# Designing a minibinder against a Chloroflexota DUF4258 domain-containing protein

Target sequence: MPADRRIVFTEYARMRMHQRDIGEGEARVALAASSSRHRRRKDGRSEVTERFGRRTLLVVYRYGGQTITVINAMWK

Starting binder sequence: MSEAVRRYADALFSAKTERERRGALAKLVRAQREGLEYPESEEDRRELIENLRQSLRVLEELERSGKAVGEDIRAAQRVLREILAKLEQ

Folding the sequences together gives this model.
């Protein structure tokens, strides 16, 4: 993850994260994972997974200029 | 009520100005509309439908309380109903 990009969250992501008890900190940790845990989807969005204890967090995001925009997040 | 919808309901009912209430309303509508654009799974679709139904109940309660101007509330309700109809097709 580029260290100089700002992480922002869509209103939808905020709603679903709140519903799912996912903290912004957990999403930031997942986004900071090594590049091998990140994958580009066919629709142009990207995703990353990161293990937190017994659960795995999936974060869906997209790149924009100087930002990374989190679109969704869920426990697997 | 889901925690997601509760967050917006709390903001709507605790708003001290019309500007704050309109802002909370816009965020609620934006959250639901953004979900329509990027459904991830059937589970996400089901949860969106439930959130939309709860959101509509919140707006009915807000109108009943007399706290908001009806036109803004009715406009938001129309948008949420349109989104719900698309998800239920």
């Amino acid at each position: 993850m580029p260290a100089d990009r700002r992480i922002v969250f869509t209103e939808y992501a905020r709603m679903r994260m709140h519903q799912r008890d996912i903290g912004e900190g957990e999403a930031r940790v997942a986004l900071a994972a090594s590049s091998s845990r990140h994958r580009r989807r066919k629709d142009g969005r990207s995703e990353v997974t990161e293990r937190f204890g017994r659960r795995t967090l999936l974060v869906v995001y997209r790149y924009g200029g100087q930002t990374i925009t989190v679109i969704n997040a869920m426990w697997k | 009520m889901s925690e997601a919808v509760r967050r917006y309901a709390d903001a709507l009912f605790s708003a001290k100005t019309e500007r704050e209430r309109r802002g909370a309303l816009a965020k609620l509508v934006r959250a639901q509309r953004e979900g329509l654009e990027y459904p991830e799974s059937e589970e996400d679709r089901r949860e969106l439908i439930e959130n939309l139904r709860q959101s509509l109940r919140v707006l009915e309660e807000l109108e009943r309380s007399g706290k908001a101007v009806g036109e803004d509330i009715r406009a938001a309700q129309r948008v949420l109903r349109e989104i719900l109809a698309k998800l239920e097709q």

All structures and binding effects were computed rather than measured, and may be mistaken.

## Around target Glu11 and the binder loop

K27R with P39M was evaluated for its effect on binding, and the prediction was strongly favorable. Binder Arg27, in helix 2, lay against target Glu11 as the lysine had, while Met39, in the following loop, only grazed target Tyr12. Binder Tyr38 gained a hydrogen bond to target Arg62, and binder Glu47 lost its salt bridge to target Arg20. Neither substitution could be credited alone, and both entered the working design.

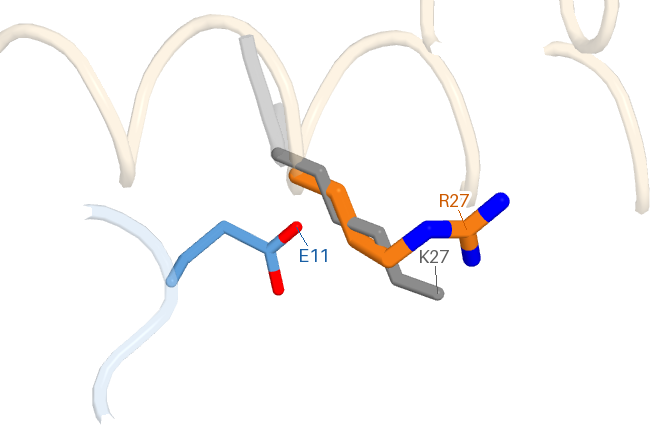
K27R beside target Glu11, with the old side chain gray, the new one orange and the target blue. Throughout, dashed lines are the polar contacts of just the one model drawn; the text follows the consensus of the predictions, so the two can differ.

Were the binder to take on Y8L, the expected result would be a large loss of binding. Tyr8, in binder helix 1, had hydrogen-bonded to target Glu11 and packed against both it and Met15. Leucine, shorter and without a hydroxyl, kept no stable contact, which probably explained the loss.

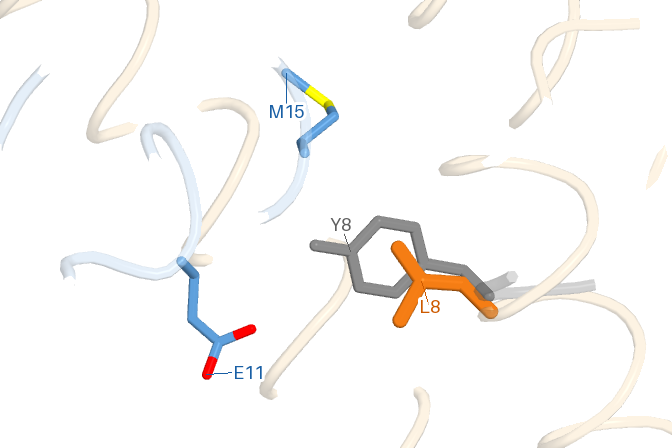
Y8L beside target Glu11 and Met15.

Here E40V lowered predicted binding. The binder's loop glutamate had formed salt bridges with target Arg41 and Arg45, whereas valine only brushed the surface. Those bridges apparently outweighed any repulsion from nearby target Asp43, and Glu40 stayed.

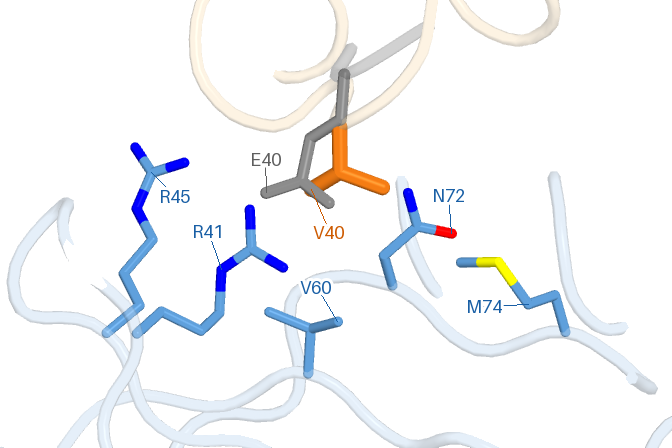
E40V near target Arg41, Arg45 and Met74.

E34D with E43S was evaluated, and the computed call was strongly unfavorable. Binder Asp34, in helix 2, kept the hydrogen bonds to the backbone of target Glu11 and Tyr12, but its packing shifted from the former to the latter. Binder Ser43, in helix 3, gave up a faint contact with target Arg16. The shorter acid may have strained the fit, though these small changes did not clearly explain the loss.

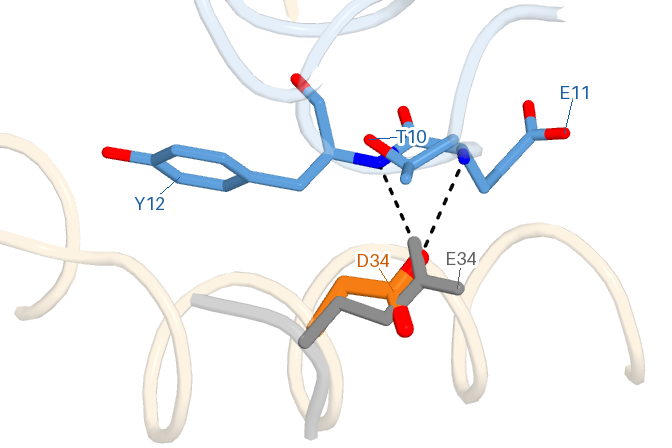
E34D beside target Thr10, Glu11 and Tyr12.

Had the working design taken on R27I and R30V, the predicted result would have been much weaker binding. Both helix 2 positions still touched target Glu11, but binder Tyr8 lost its hydrogen bond and packing there. Removing two positive charges beside this acid plausibly contributed.

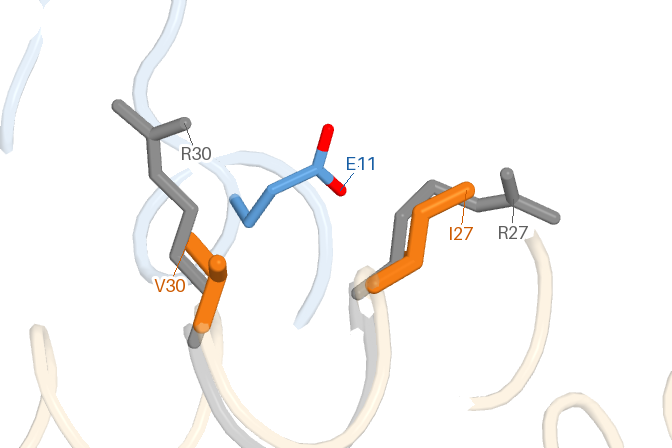
R27I and R30V around target Glu11.

Together, A31I and E40D kept modelled binding about steady. Binder Ile31, in helix 2, added contact with target Tyr12, while binder Asp40 bridged to target Arg41 but no longer Arg45. Elsewhere, new polar contacts appeared and some packing on target Glu11, Met15 and His18 disappeared. Gains and losses may have cancelled, and the pair was not kept.

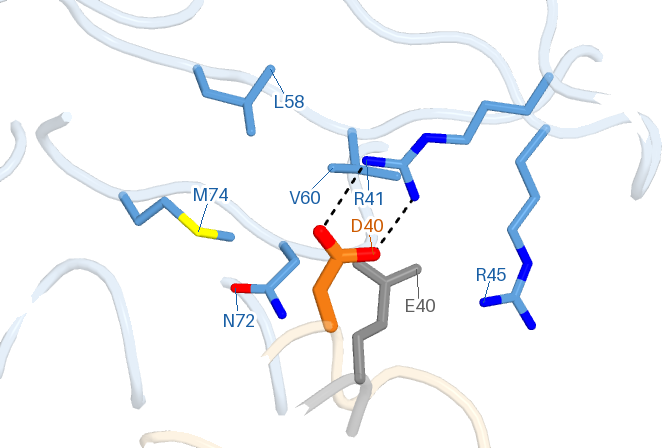
E40D near target Arg41, Arg45 and Met74.

## Along the target helix and neighboring strands

E3Q was assessed, and the prediction was neutral. Glutamate and glutamine at this spot in binder helix 1 both only skimmed target His18 and Gln19, so the charge seemed to matter little. The working design retained Glu3.

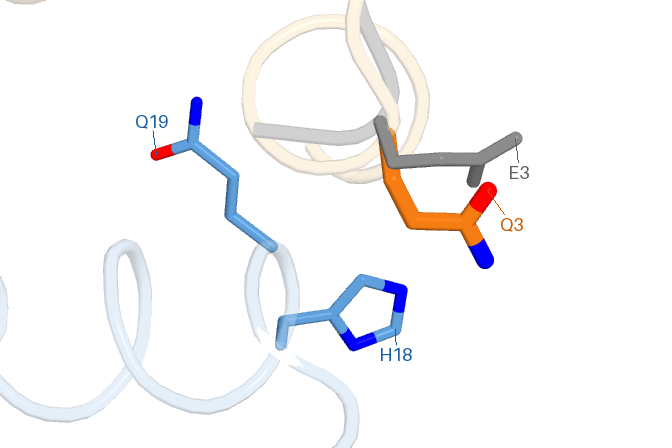
E3Q near target His18 and Gln19.

Were E3Q combined with E40W, a loss of binding would be expected. Binder Gln3 remained peripheral and had been neutral alone, pointing to the loop substitution. Tryptophan covered target Arg41, Leu58, Val60 and Met74, but this hydrophobic contact apparently could not replace the glutamate's salt bridges.

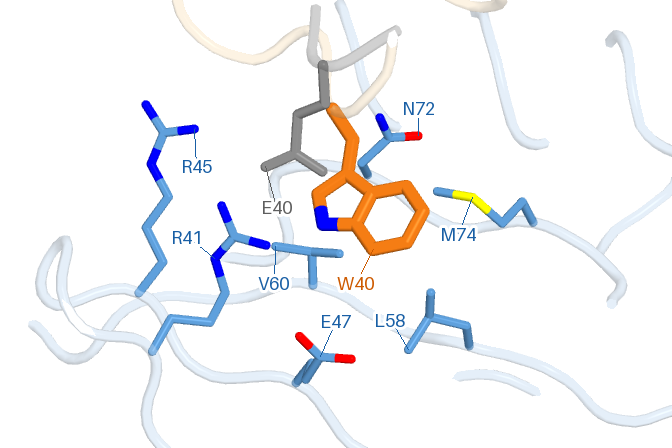
E40W among target Arg41, Arg45, Leu58, Val60 and Met74.

Here R27Q with E47D left predicted binding about level. Binder Gln27 still rested on target Glu11, and binder Asp47, in helix 3, gained a salt bridge to target Arg16. Either the charge at position 27 was dispensable or the new bridge offset its removal. Neither substitution was carried forward.

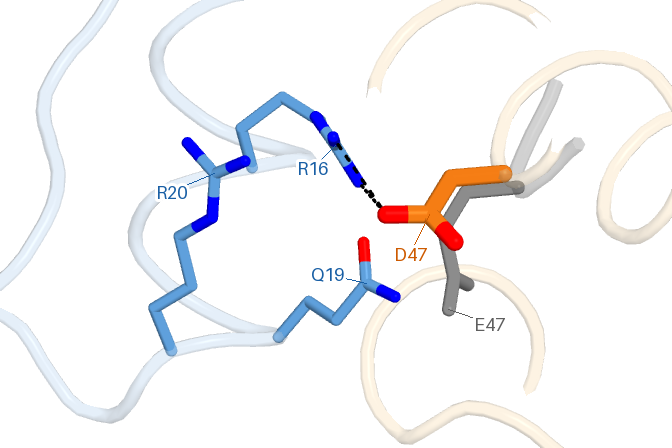
E47D near target Arg16, Gln19 and Arg20.

E3M with A4V was evaluated, and the prediction was strongly unfavorable. Binder Met3 hardly reached target His18, while binder Val4 met target Met15 and Gln19 just as alanine had. The contacts offered no clear cause, although a branched valine may have suited this helical position poorly.

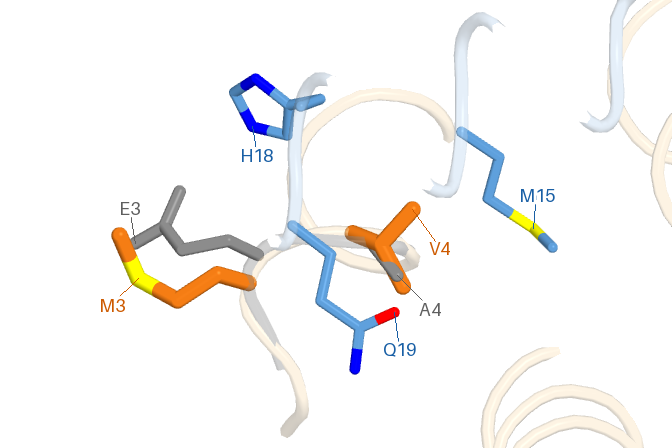
A4V and E3M beside target Met15, His18 and Gln19.

With A31K and E37Q, the expected result was a large loss of binding. In helix 2, binder Lys31 formed a salt bridge with target Glu11 but left target Met15, and binder Gln37 preserved a backbone hydrogen bond to target Arg45. Helix 1 lost several contacts, including the hydrogen bond from binder Tyr8 to target Glu11. The long lysine may have displaced its neighbors, though it was not tested alone.

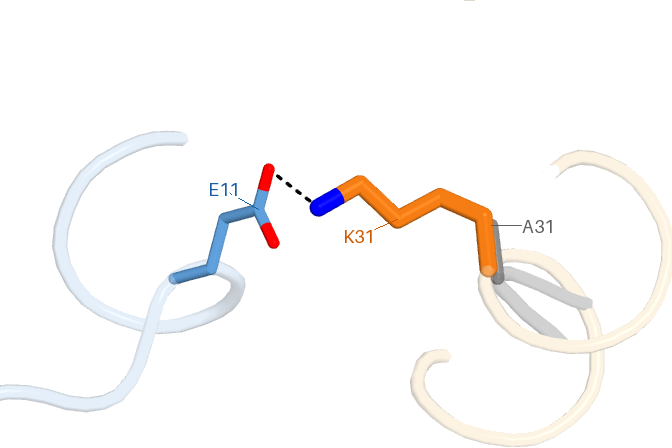
A31K beside target Glu11, with the old binder laid onto the new pose.

## Around target Tyr12 and Met15

Y38Q lowered computed binding. Binder Tyr38, at the end of helix 2, had packed against target Thr10, Tyr12, Arg45 and Ile71 and hydrogen-bonded to Arg62. Glutamine found a hydrogen bond to target Thr10 but lost both arginines, suggesting that the ring spanned this site better.

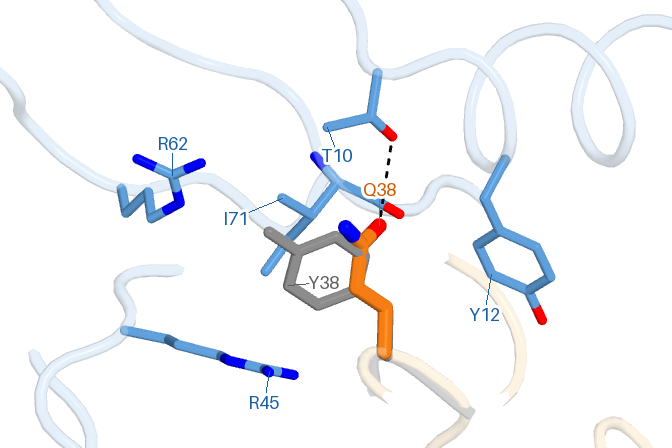
Y38Q among target Thr10, Tyr12, Arg45, Arg62 and Ile71.

A4H with D44Y was assessed, and the modelled effect was strongly unfavorable. Binder His4 touched target Met15 but no longer Gln19. In helix 3, binder Tyr44 traded salt bridges with target Arg16 and Arg20 for packing against target Tyr12 and Arg16. Lost charge pairing, added bulk or both could have been responsible.

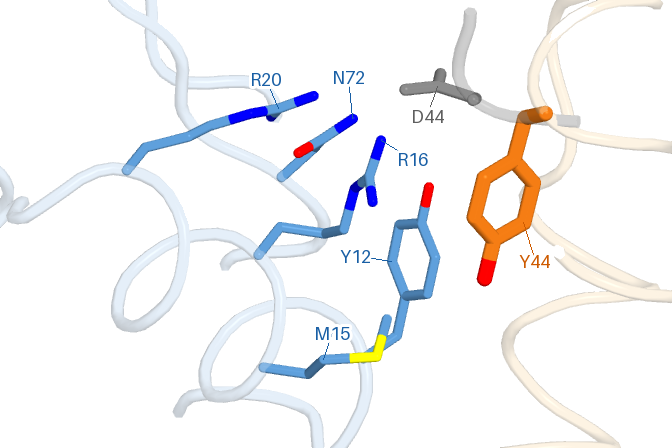
D44Y near target Tyr12, Arg16 and Arg20.

Were the binder to adopt A4M and M39V, predicted binding would fall sharply. Binder Met4 kept alanine's contacts with target Met15 and Gln19, and binder Val39 grazed target Tyr12 as methionine had. The contacts left the drop unexplained, but once again a variant with a larger residue at position 4 fared badly.

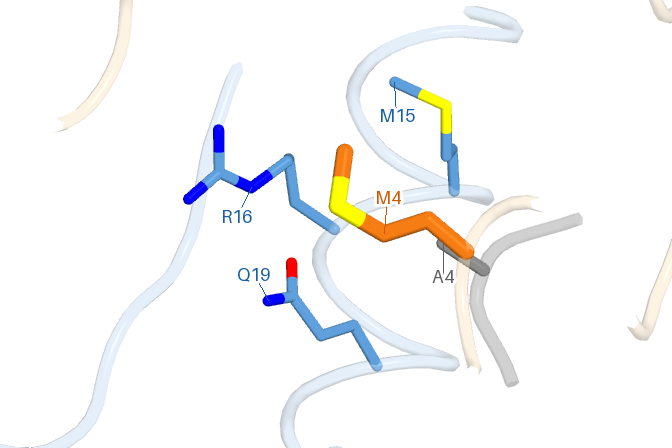
A4M beside target Met15, Arg16 and Gln19.

Here G35A raised predicted binding. Glycine in binder helix 2 had scarcely reached target Tyr12, whereas alanine packed against it. The methyl group probably filled a small gap and may also have steadied the helix. Binder Arg7 gained contact with target Arg14, although binder Asp44 lost its bridge to target Arg20. G35A joined the working design.

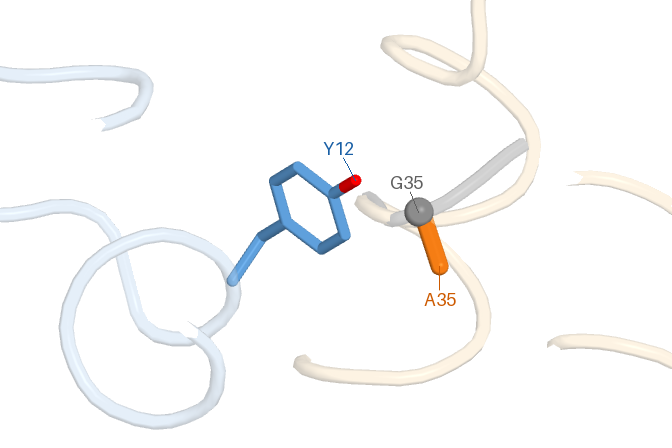
G35A beside target Tyr12.

Y8F with A35Q was evaluated, and the computed call was strongly unfavorable. This variant could not be placed reliably on the target, so its contacts were unknown. Phenylalanine lacked the hydroxyl that binder Tyr8 offered target Glu11, and glutamine may have been too large beside target Tyr12, but both explanations remained conjecture.

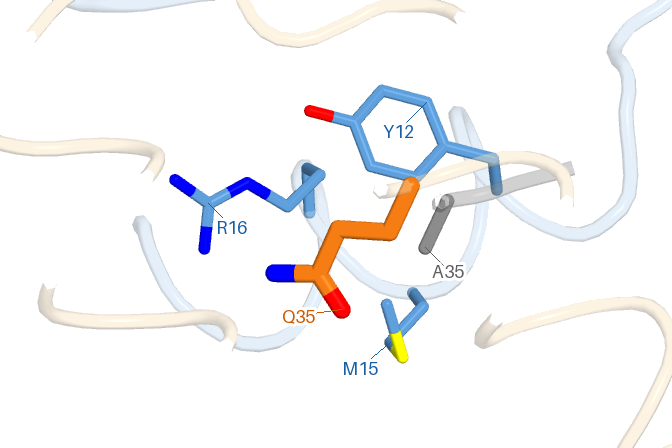
A35Q near target Tyr12, Met15 and Arg16.

Had the working design, now carrying Ala35, taken on Y38Q, the expected result would have been a large loss of binding. Glutamine kept contact with target Tyr12 and Ile71 and hydrogen-bonded to Arg45, but again lost the bond to target Arg62. In both backgrounds, a substitute hydrogen bond seemed unable to make up for tyrosine's ring and reach.

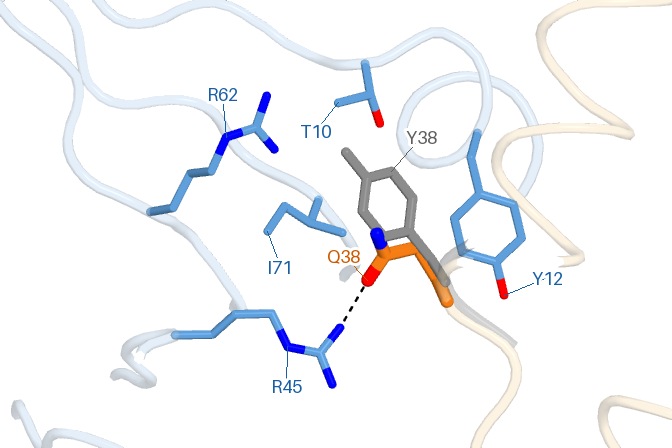
Y38Q among target Thr10, Tyr12, Arg45, Arg62 and Ile71.

R7Y with R30N lowered modelled binding. Binder Arg7, in helix 1, had bridged to target Glu11 and lain against target Arg14 and His18, while tyrosine kept only His18. Binder Asn30 hardly reached target Glu11. A new bridge from binder Arg27 to that acid apparently did not compensate, and the pair was dropped.

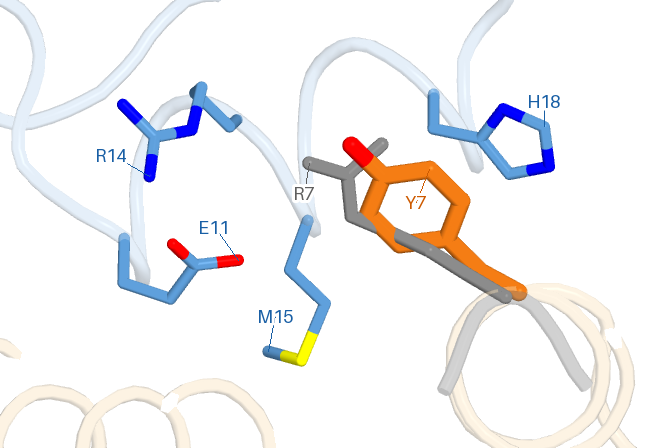
R7Y near target Glu11, Arg14, Met15 and His18.

## The whole interface

The best design carried K27R, G35A and P39M. It had a confidently modelled interface and was predicted to bind far better than the starting binder.

Final sequence: MSEAVRRYADALFSAKTERERRGALARLVRAQREALEYMESEEDRRELIENLRQSLRVLEELERSGKAVGEDIRAAQRVLREILAKLEQ

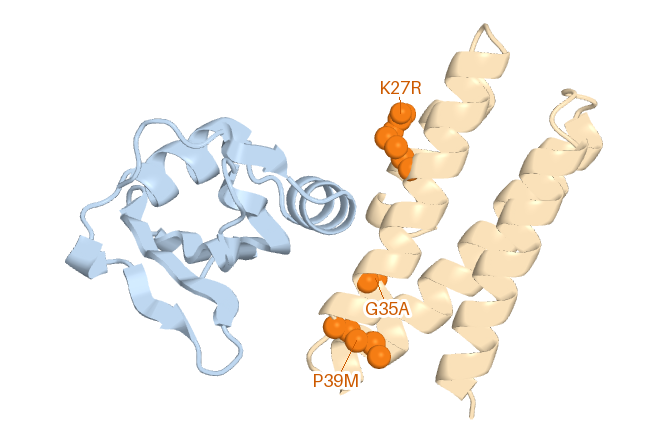
The final complex, with the target pale blue, the binder pale orange and side chains that differ from the start as orange spheres.

The predictions favored a binder that enclosed target Glu11, Tyr12 and Met15. Single substitutions gave the clearest support to binder Tyr8 against target Glu11 and Met15, binder Ala35 against target Tyr12, and binder Tyr38 reaching target Ile71 and Arg62. They also favored an acid at binder position 40, facing target Arg41 and Arg45.

Paired substitutions suggested, less firmly, keeping small residues at binder positions 4 and 31, glutamate at 34 for the target backbone, aspartate at 44 for target Arg16, and arginines at 7 and 30 around target Glu11. Binder Arg27 and Met39 were favored as a pair, and position 3 tolerated glutamine. The predictions argued against replacing the tyrosines with smaller side chains, trading salt bridges for hydrophobic contact, or adding bulk at position 4.